# Reshaping a nanobody against an Acinetobacter DUF4274 protein

The nanobody covered a surface of helices and loops on a DUF4274 domain-containing protein from Acinetobacter, where aromatic and aliphatic side chains lay among serines and acidic residues. All structures and binding outcomes described here were computed rather than measured.

Target sequence: MKKISNAVFTDLIDQIWLNFLQQATPEDIYQSVISSNWDGNQYLLNWILNHAEVDQAVILAIYWMSGIRYLKQYKNREEVLEKASWSIESYDYLQQLEQKYLNGFWKNQNFAYDPSHDHDEYNWVTEYAEIEIQQEIPEKMLQVLEGKHLTRSSKFEDGLPEPFLSQVWALFDEYEIEDELG

Starting nanobody: QVQLQESGGGLVQAGGSLRLSCTTSGLTLSNYILSWFRQAPGEEREFVGAIGTSSGRTDYADSVKGRFTISRDNAKNTFYLQMNSLKTEDTAVYYCAAKNALFANSPRTKVYWGQGTQVTVSS

This is the structural model for those sequences.
């Protein structure tokens, strides 16, 4: 096995994601998000945050599947840092996502999405419902979007389809990650 | 393909010290919140402590504060629990865990668990 730094290995993984995203249809982006276990897909999430062509249903799926209500129990960023500091990256991402959604950054709305009855028949609105919130969830984020109904595709695993999934596995088979190569 | 494996457990006398290691594979460790849990026989698994990502912020259960320290070595894909001033009450199976920091509170966020290592503190 070849030795590699964390930084260089991450760049190789990110290139595979970029190659996928350059070819991805709007449906592929949706499937990538809903098949994610939120592990190893930070490139995807950052890409979505900056690509206005992504469907609004994808944005609502990320927002609700993130466990957003848990973060709404805190008054502000300072309280998150004080009481739940490991969630600060999640908080910052979701604050940006929410604000961009409210401000109309994502223009396309072709897919159906209902946060109380999603593609897996799951009700995200009830997650953490017992927690008293200190920040409201904007009504627009509770919107039921009409459009094409997409079901989970068996072609996606952990956010990627072939051949990109196998390319990720091949990198793990080829390299042993060492920061100092030594 | 993700694996976590604890090592360094064993028998130690009260007042002594022990260092547990959690070696990981299949993770870019810098993206993960890293945690230690423990479970004594007949008890529920309890939180021991955690270390965040780039901030390096730590949090510990009240029962171990000041005695236990979590650290990480991202380059070696390993994180540690240094246990000092051990008490018989610290006897348990210790588990390491990792989850992605980005959506740490999502029920969909994958949590990776180790197999556990026994720590026994004798008087």
């Amino acid at each position: 096995m070849k030795k590699i730094s964390n930084a260089v290995f991450t760049d190789l993984i990110d290139q595979i994601w970029l190659n996928f995203l350059q070819q991805a249809t709007p449906e592929d982006i949706y499937q990538s998000v809903i098949s994610s276990n939120w592990d190893g897909n930070q490139y995807l999430l950052n890409w979505i945050l900056n690509h206005a062509e992504v469907d609004q249903a994808v944005i609502l799926a990320i927002y609700w599947m993130s466990g957003i209500r848990y973060l709404k129990q805190y008054k502000n960023r300072e309280e998150v840092l004080e009481k739940a500091s490991w969630s600060i990256e999640s908080y910052d991402y979701l604050q940006q996502l929410e604000q961009k959604y409210l401000n109309g950054f994502w223009k396309n709305q072709n897919f159906a999405y209902d946060p109380s009855h999603d593609h897996d028949e799951y009700n995200w609105v009830t997650e953490y419902a017992e927690i008293e919130i200190q920040q409201e969830i904007p009504e627009k984020m509770l919107q039921v979007l009409e459009g094409k109904h997409l079901t989970r595709s068996s072609k996606f695993e952990d956010g990627l389809p072939e051949p990109f999934l196998s390319q990720v596995w091949a990198l793990f088979d080829e390299y042993e990650i060492e920061d100092e190569l030594g | 393909q993700v694996q976590l494996q604890e090592s360094g457990g064993g028998l130690v006398q009260a007042g002594g010290s022990l260092r547990l290691s959690c070696t990981t594979s299949g993770l870019t460790l810098s993206n993960y919140i890293l945690s230690w849990f423990r479970q004594a026989p007949g008890e529920e698994r309890e939180f021991v402590g955690a270390i965040g990502t780039s901030s390096g912020r730590t949090d510990y259960a009240d029962s171990v504060k000041g005695r236990f320290t979590i650290s990480r070595d991202n380059a070696k894909n390993t994180f540690y629990l240094q246990m000092n001033s051990l008490k018989t009450e610290d006897t348990a199976v210790y588990y390491c865990a990792a989850k992605n920091a980005l959506f740490a509170n999502s029920p969909r966020t994958k949590v990776y668990w180790g197999q556990g290592t026994q720590v026994t503190v004798s008087s």

Numbering runs sequentially along each chain. Every swap was made in the binder, and each mutant was built on and compared with the incumbent, the best design up to that point.

## F103Q and P107I

In CDR3, F103 nestled among target W38, L45, I62, S66, S90, Y93 and L94, while P107 rested against target W124 and E127. Under F103Q and P107I, predicted affinity moved downward. No reliable pose emerged. Polar glutamine probably suited the largely hydrophobic pocket poorly, although either swap could have been responsible.

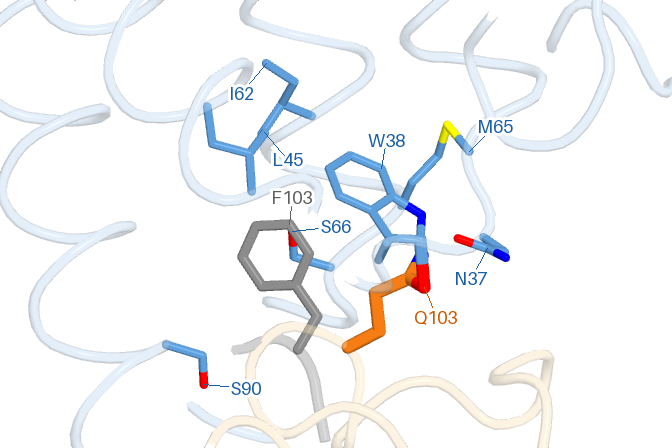
F103Q near target W38, L45 and I62, with the old side chain gray, the new one orange and target residues blue. Throughout, dashed lines are the polar contacts of just the one model drawn; the text follows the consensus of the predictions, so the two can differ.

## R108S

R108 in CDR3 formed a salt bridge with target D120 and leaned on W124, close to the target's like-charged R152. With R108S, the binder was expected to bind less strongly. Its pose was uncertain, but serine presumably lacked the charge and reach to replace arginine.

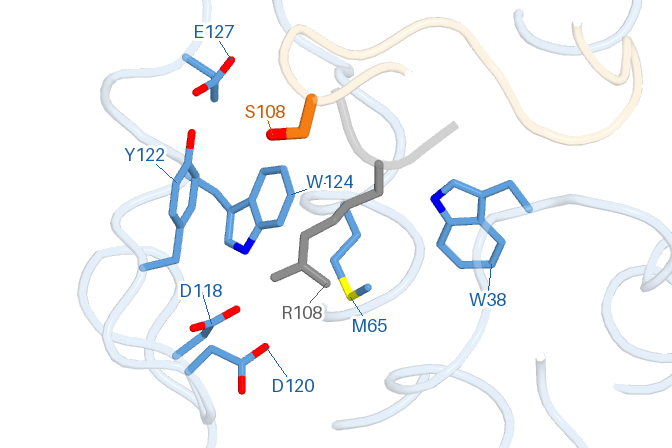
R108S laid onto the earlier pose, near target D120 and W124.

## Y32F and F103N

Y32 in CDR1 hydrogen-bonded to target D39, and binder F103 filled the hydrophobic pocket. Scoring Y32F with F103N suggested poorer binding. The complex could not be modelled with confidence, and losing the hydroxyl, the pocket-filling ring or both may have mattered.

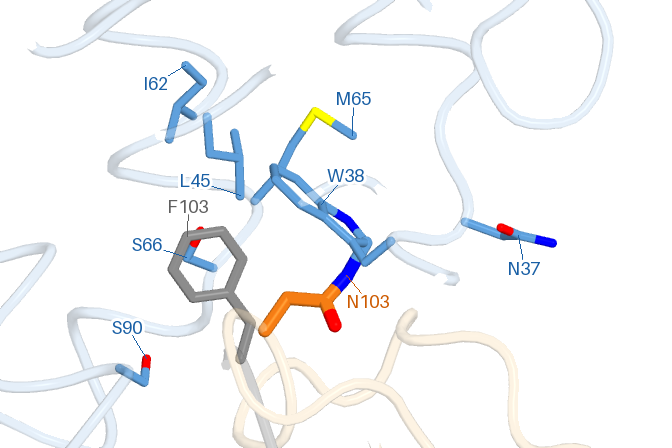
F103N among target W38, L45 and I62.

## N100S

N100 in CDR3 lay against target D39. For N100S, the prediction was better binding, and this mutant became the incumbent. Serine kept that contact and added a hydrogen bond to the backbone of target W38, which its short side chain seemed well placed to reach. Binder L102 gained contact with target Q42, while binder S106 lost its bond to target W38.

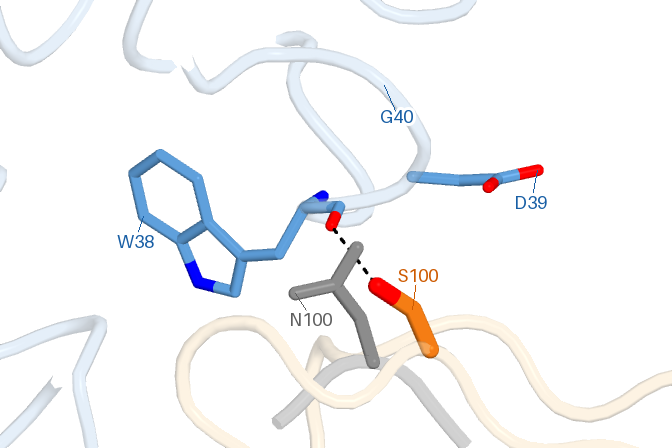
N100S beside target W38, D39 and G40.

## A50H

A50 in CDR2 touched target W86. Against the incumbent, A50H was computed to be far worse. Histidine still met W86, but the pose shifted: CDR2 gained hydrogen bonds to target E89, while binder F103 lost target S90 and Y93. The larger side chain probably pushed the binder out of position.

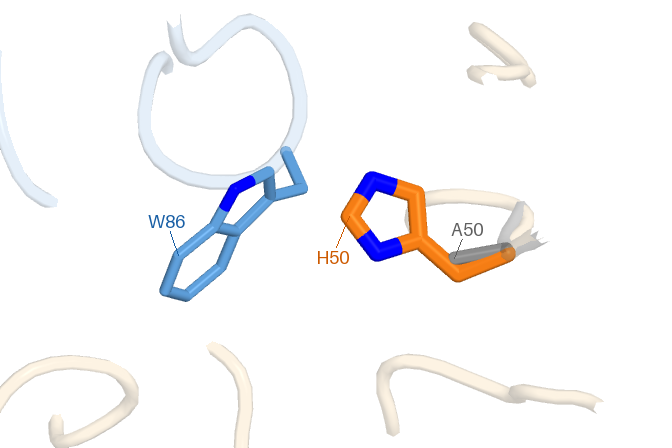
A50H beside target W86, with the old binder laid onto the new pose.

## N105H and K110R

In CDR3, N105 touched target Y70 and hydrogen-bonded to S87 and Y128, while K110 paired backbone to backbone with target N37. N105H and K110R on the binder sent predicted binding up, and both were carried forward. Histidine exchanged the S87 bond for one to the backbone of target S66 and lay against G67, Y70 and L71. Arginine kept the backbone pairing and added a salt bridge to target D158. This comparison alone could not divide the credit.

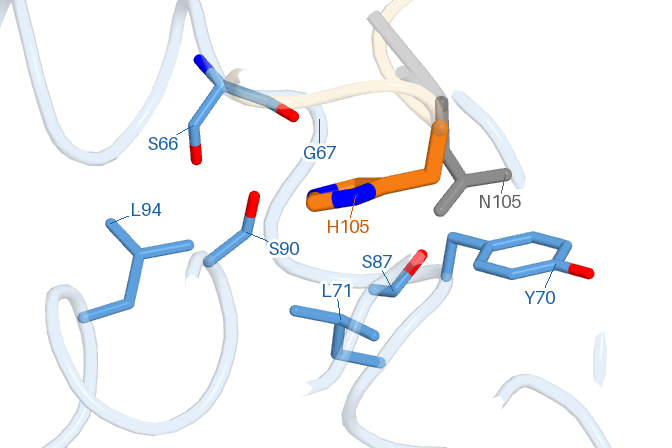
N105H among target S66, G67, Y70 and L71.

## H105N

Binder H105 lay along target G67, Y70 and L71. Under the reversal H105N, modelled affinity fell steeply. Asparagine recovered the bond to target S87 but gave up S66, G67 and L71. Because binder R110 remained, this mutant isolated the value of histidine, whose ring probably covered the patch more fully.

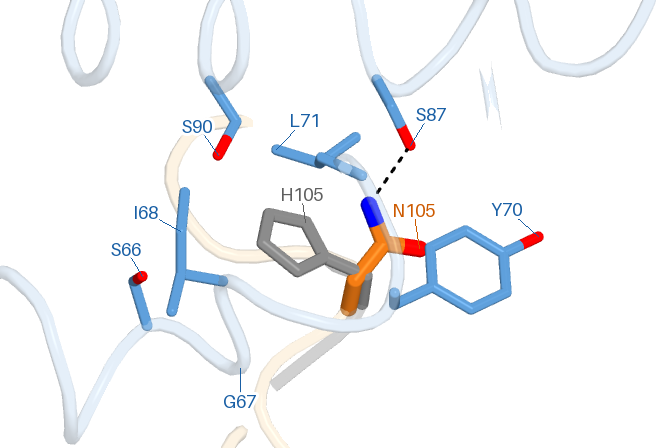
H105N near target S66, Y70 and S87.

## A50I and D59G

A50 and D59 in CDR2 both touched target W86. Given A50I and D59G, the binder was predicted to hold the target less strongly. Isoleucine maintained contact, whereas glycine scarcely reached the tryptophan. Crowding by the first or lost packing from the second could have outweighed new hydrogen bonds elsewhere.

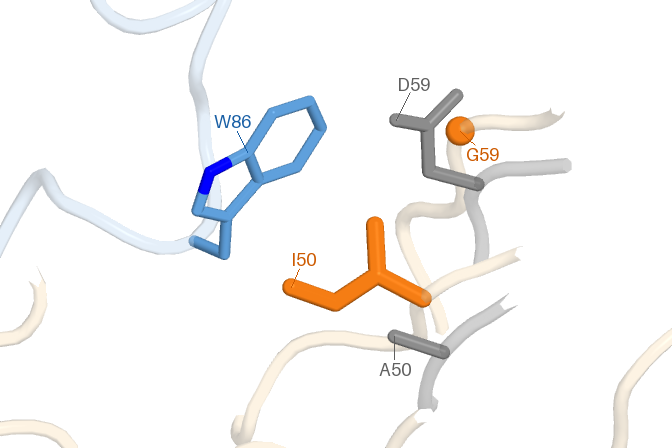
A50I and D59G beside target W86.

## L102R

L102 in CDR3 rested on target N41, Q42 and L45. Scoring L102R suggested weaker binding. Arginine retained only L45, and binder T109 lost contact with target W38. A long, charged side chain apparently fitted this edge of the pocket less well than leucine.

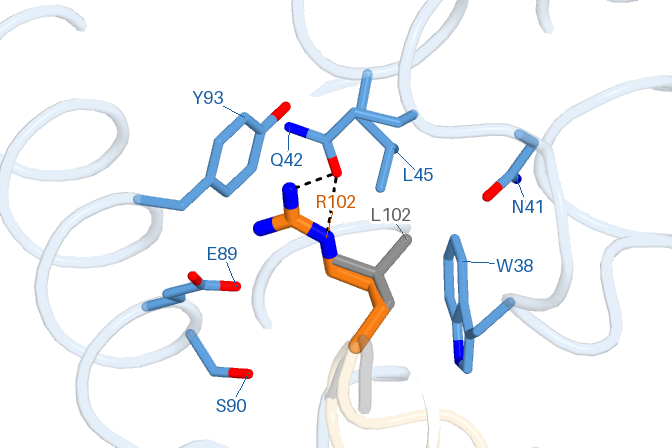
L102R near target N41, Q42 and L45.

## T109G

T109 in CDR3 sat against target W38. For T109G, the computed verdict was far worse binding. Glycine only grazed target N37 and W38. Removing the side chain probably sacrificed packing and loosened the loop, despite contacts gained elsewhere.

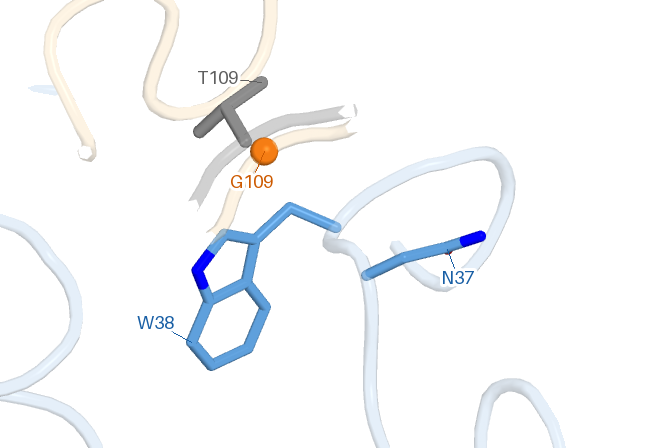
T109G beside target N37 and W38.

## R108Y

Binder R108 still paired with target D120 and leaned on W124. Relative to the incumbent, R108Y was predicted to be much worse, and no dependable pose was found. Both a small and a large neutral replacement had now fared poorly, suggesting that the positive charge mattered despite nearby target R152.

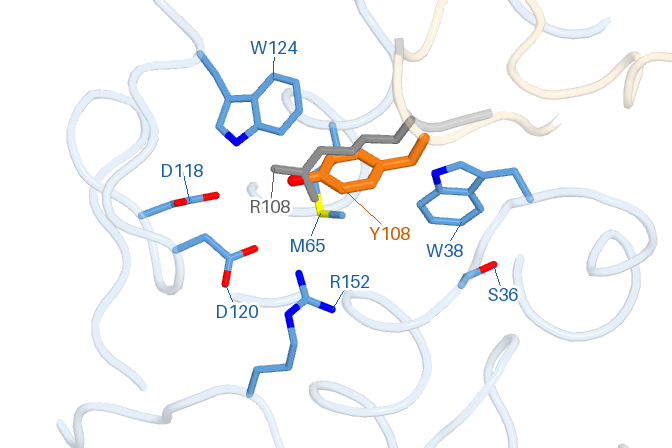
R108Y near target D120, W124 and R152.

## G26Y and F103N

G26 in CDR1 brushed target F172, and binder F103 occupied its pocket. G26Y and F103N on the binder sent predicted binding far below the incumbent's. Tyrosine settled against F172, but asparagine kept only target W38. The pose shifted, and binder R110 lost its backbone bond to target N37. The emptied pocket was the likelier cause, though neither swap was tested alone.

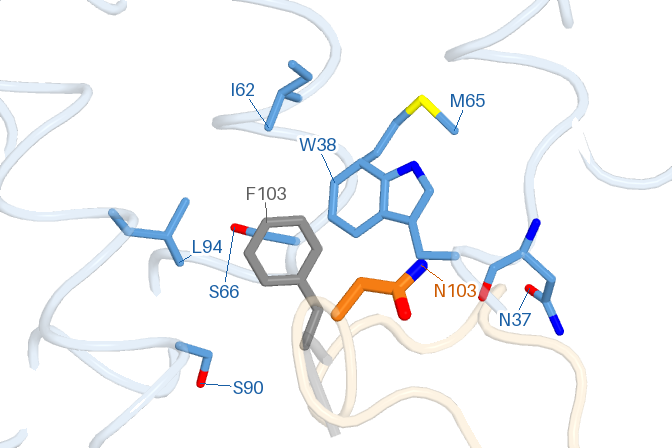
F103N near target W38, I62 and L94.

## P107K and T109S

In CDR3, P107 contacted target W124 and E127, and T109 contacted target W38. Under P107K and T109S, computed affinity declined. In a shifted pose, lysine formed a salt bridge with target E130 but left W124, while serine made no lasting contact. The new charge pair may not have repaid the loss of proline's rigidity or threonine's methyl group.

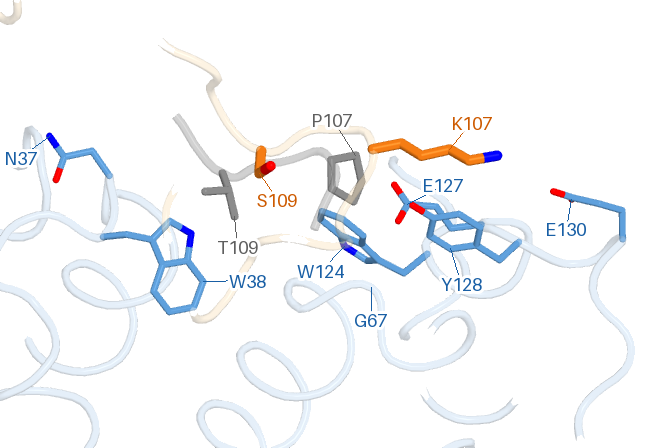
P107K and T109S near target W38, W124, E127 and E130.

## S100N

Binder S100 hydrogen-bonded to the backbone of target W38. With the reversal S100N, the binder was expected to bind less tightly. Asparagine bonded to target Q42 instead, and binder L102 lost target N41 and Q42. Serine therefore seemed both to reach the backbone and to leave its neighbour room to pack.

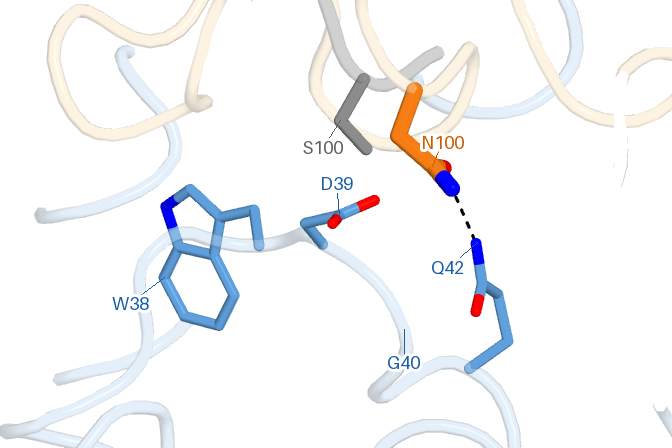
S100N near target W38, D39 and Q42.

## L29G

L29 in CDR1 had no consistent contact with the target. Scoring L29G suggested far better binding, and this mutant became the incumbent. The glycine backbone hydrogen-bonded to target N6, binder T28 settled against target F9 and F172, and binder R57 bonded to the backbone of target E82. Glycine's small size and flexibility may have let CDR1 approach the target more closely.

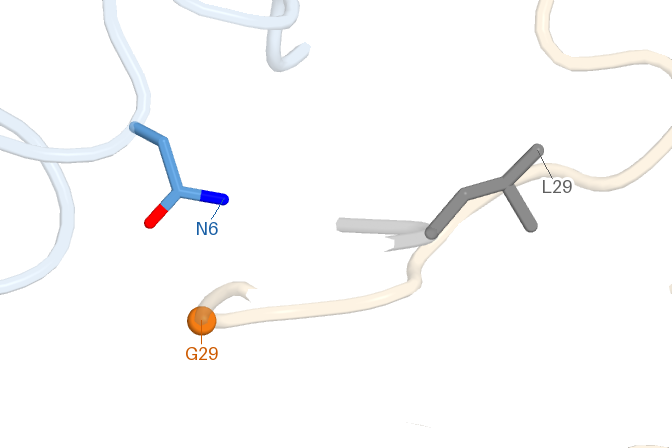
L29G beside target N6, with the old binder laid onto the new pose.

## R57N and F103Y

R57 in CDR2 bonded to the backbone of target E82, and binder F103 remained in its pocket. For R57N with F103Y, the prediction was far worse binding. Asparagine bonded to target S85, while tyrosine lost target I62, S90 and Y93. The pocket may have accommodated the extra hydroxyl poorly, but the two swaps were not separated.

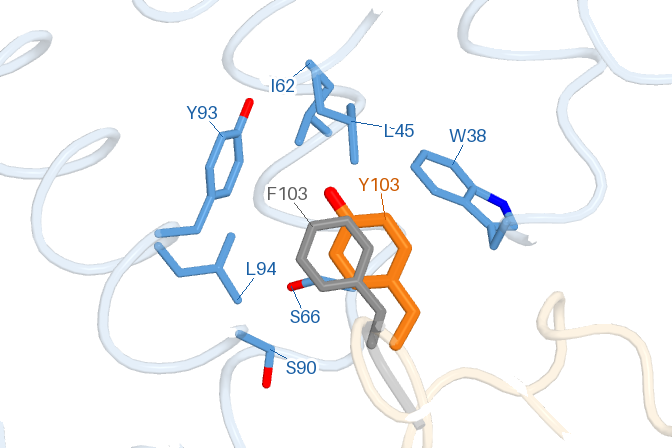
F103Y among target W38, I62, S90 and Y93.

## What the target wanted from a binder

The best design carried L29G, N100S, N105H and K110R. It had a confidently modelled interface and was predicted to bind far better than the starting nanobody.

Final sequence: QVQLQESGGGLVQAGGSLRLSCTTSGLTGSNYILSWFRQAPGEEREFVGAIGTSSGRTDYADSVKGRFTISRDNAKNTFYLQMNSLKTEDTAVYYCAAKSALFAHSPRTRVYWGQGTQVTVSS

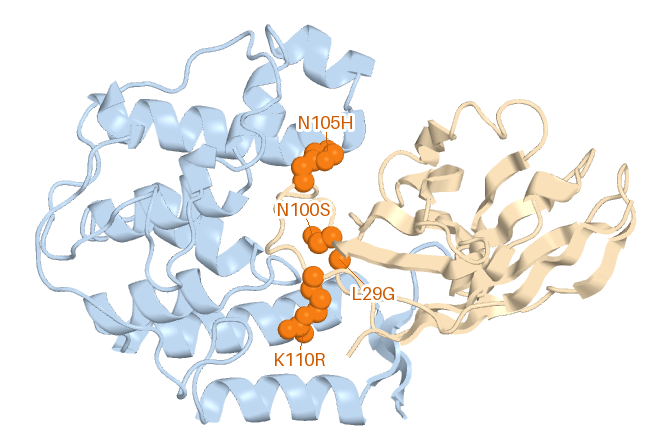
The final complex, with the target pale blue, the binder pale orange and the changed side chains as orange spheres.

The predictions favored an interface carried by CDR3, with phenylalanine at 103 in the hydrophobic pocket and leucine at 102 along its edge. Around these, they preferred serine at 100 for the backbone of target W38, histidine at 105 against target Y70, arginine at 108 opposite target D120, and threonine at 109 against target W38. In CDR1, they strongly favored glycine over leucine at 29. Binder R110 reached target D158, although it was never shown to help on its own.

The predictions argued against bulk at binder position 50 beside target W86, arginine at 102, neutral residues at 108 and glycine at 109. Every mutant with a more polar residue at 103 also fared worse, though each carried a second swap. New polar contacts seldom appeared to compensate for disturbing the packing of CDR3.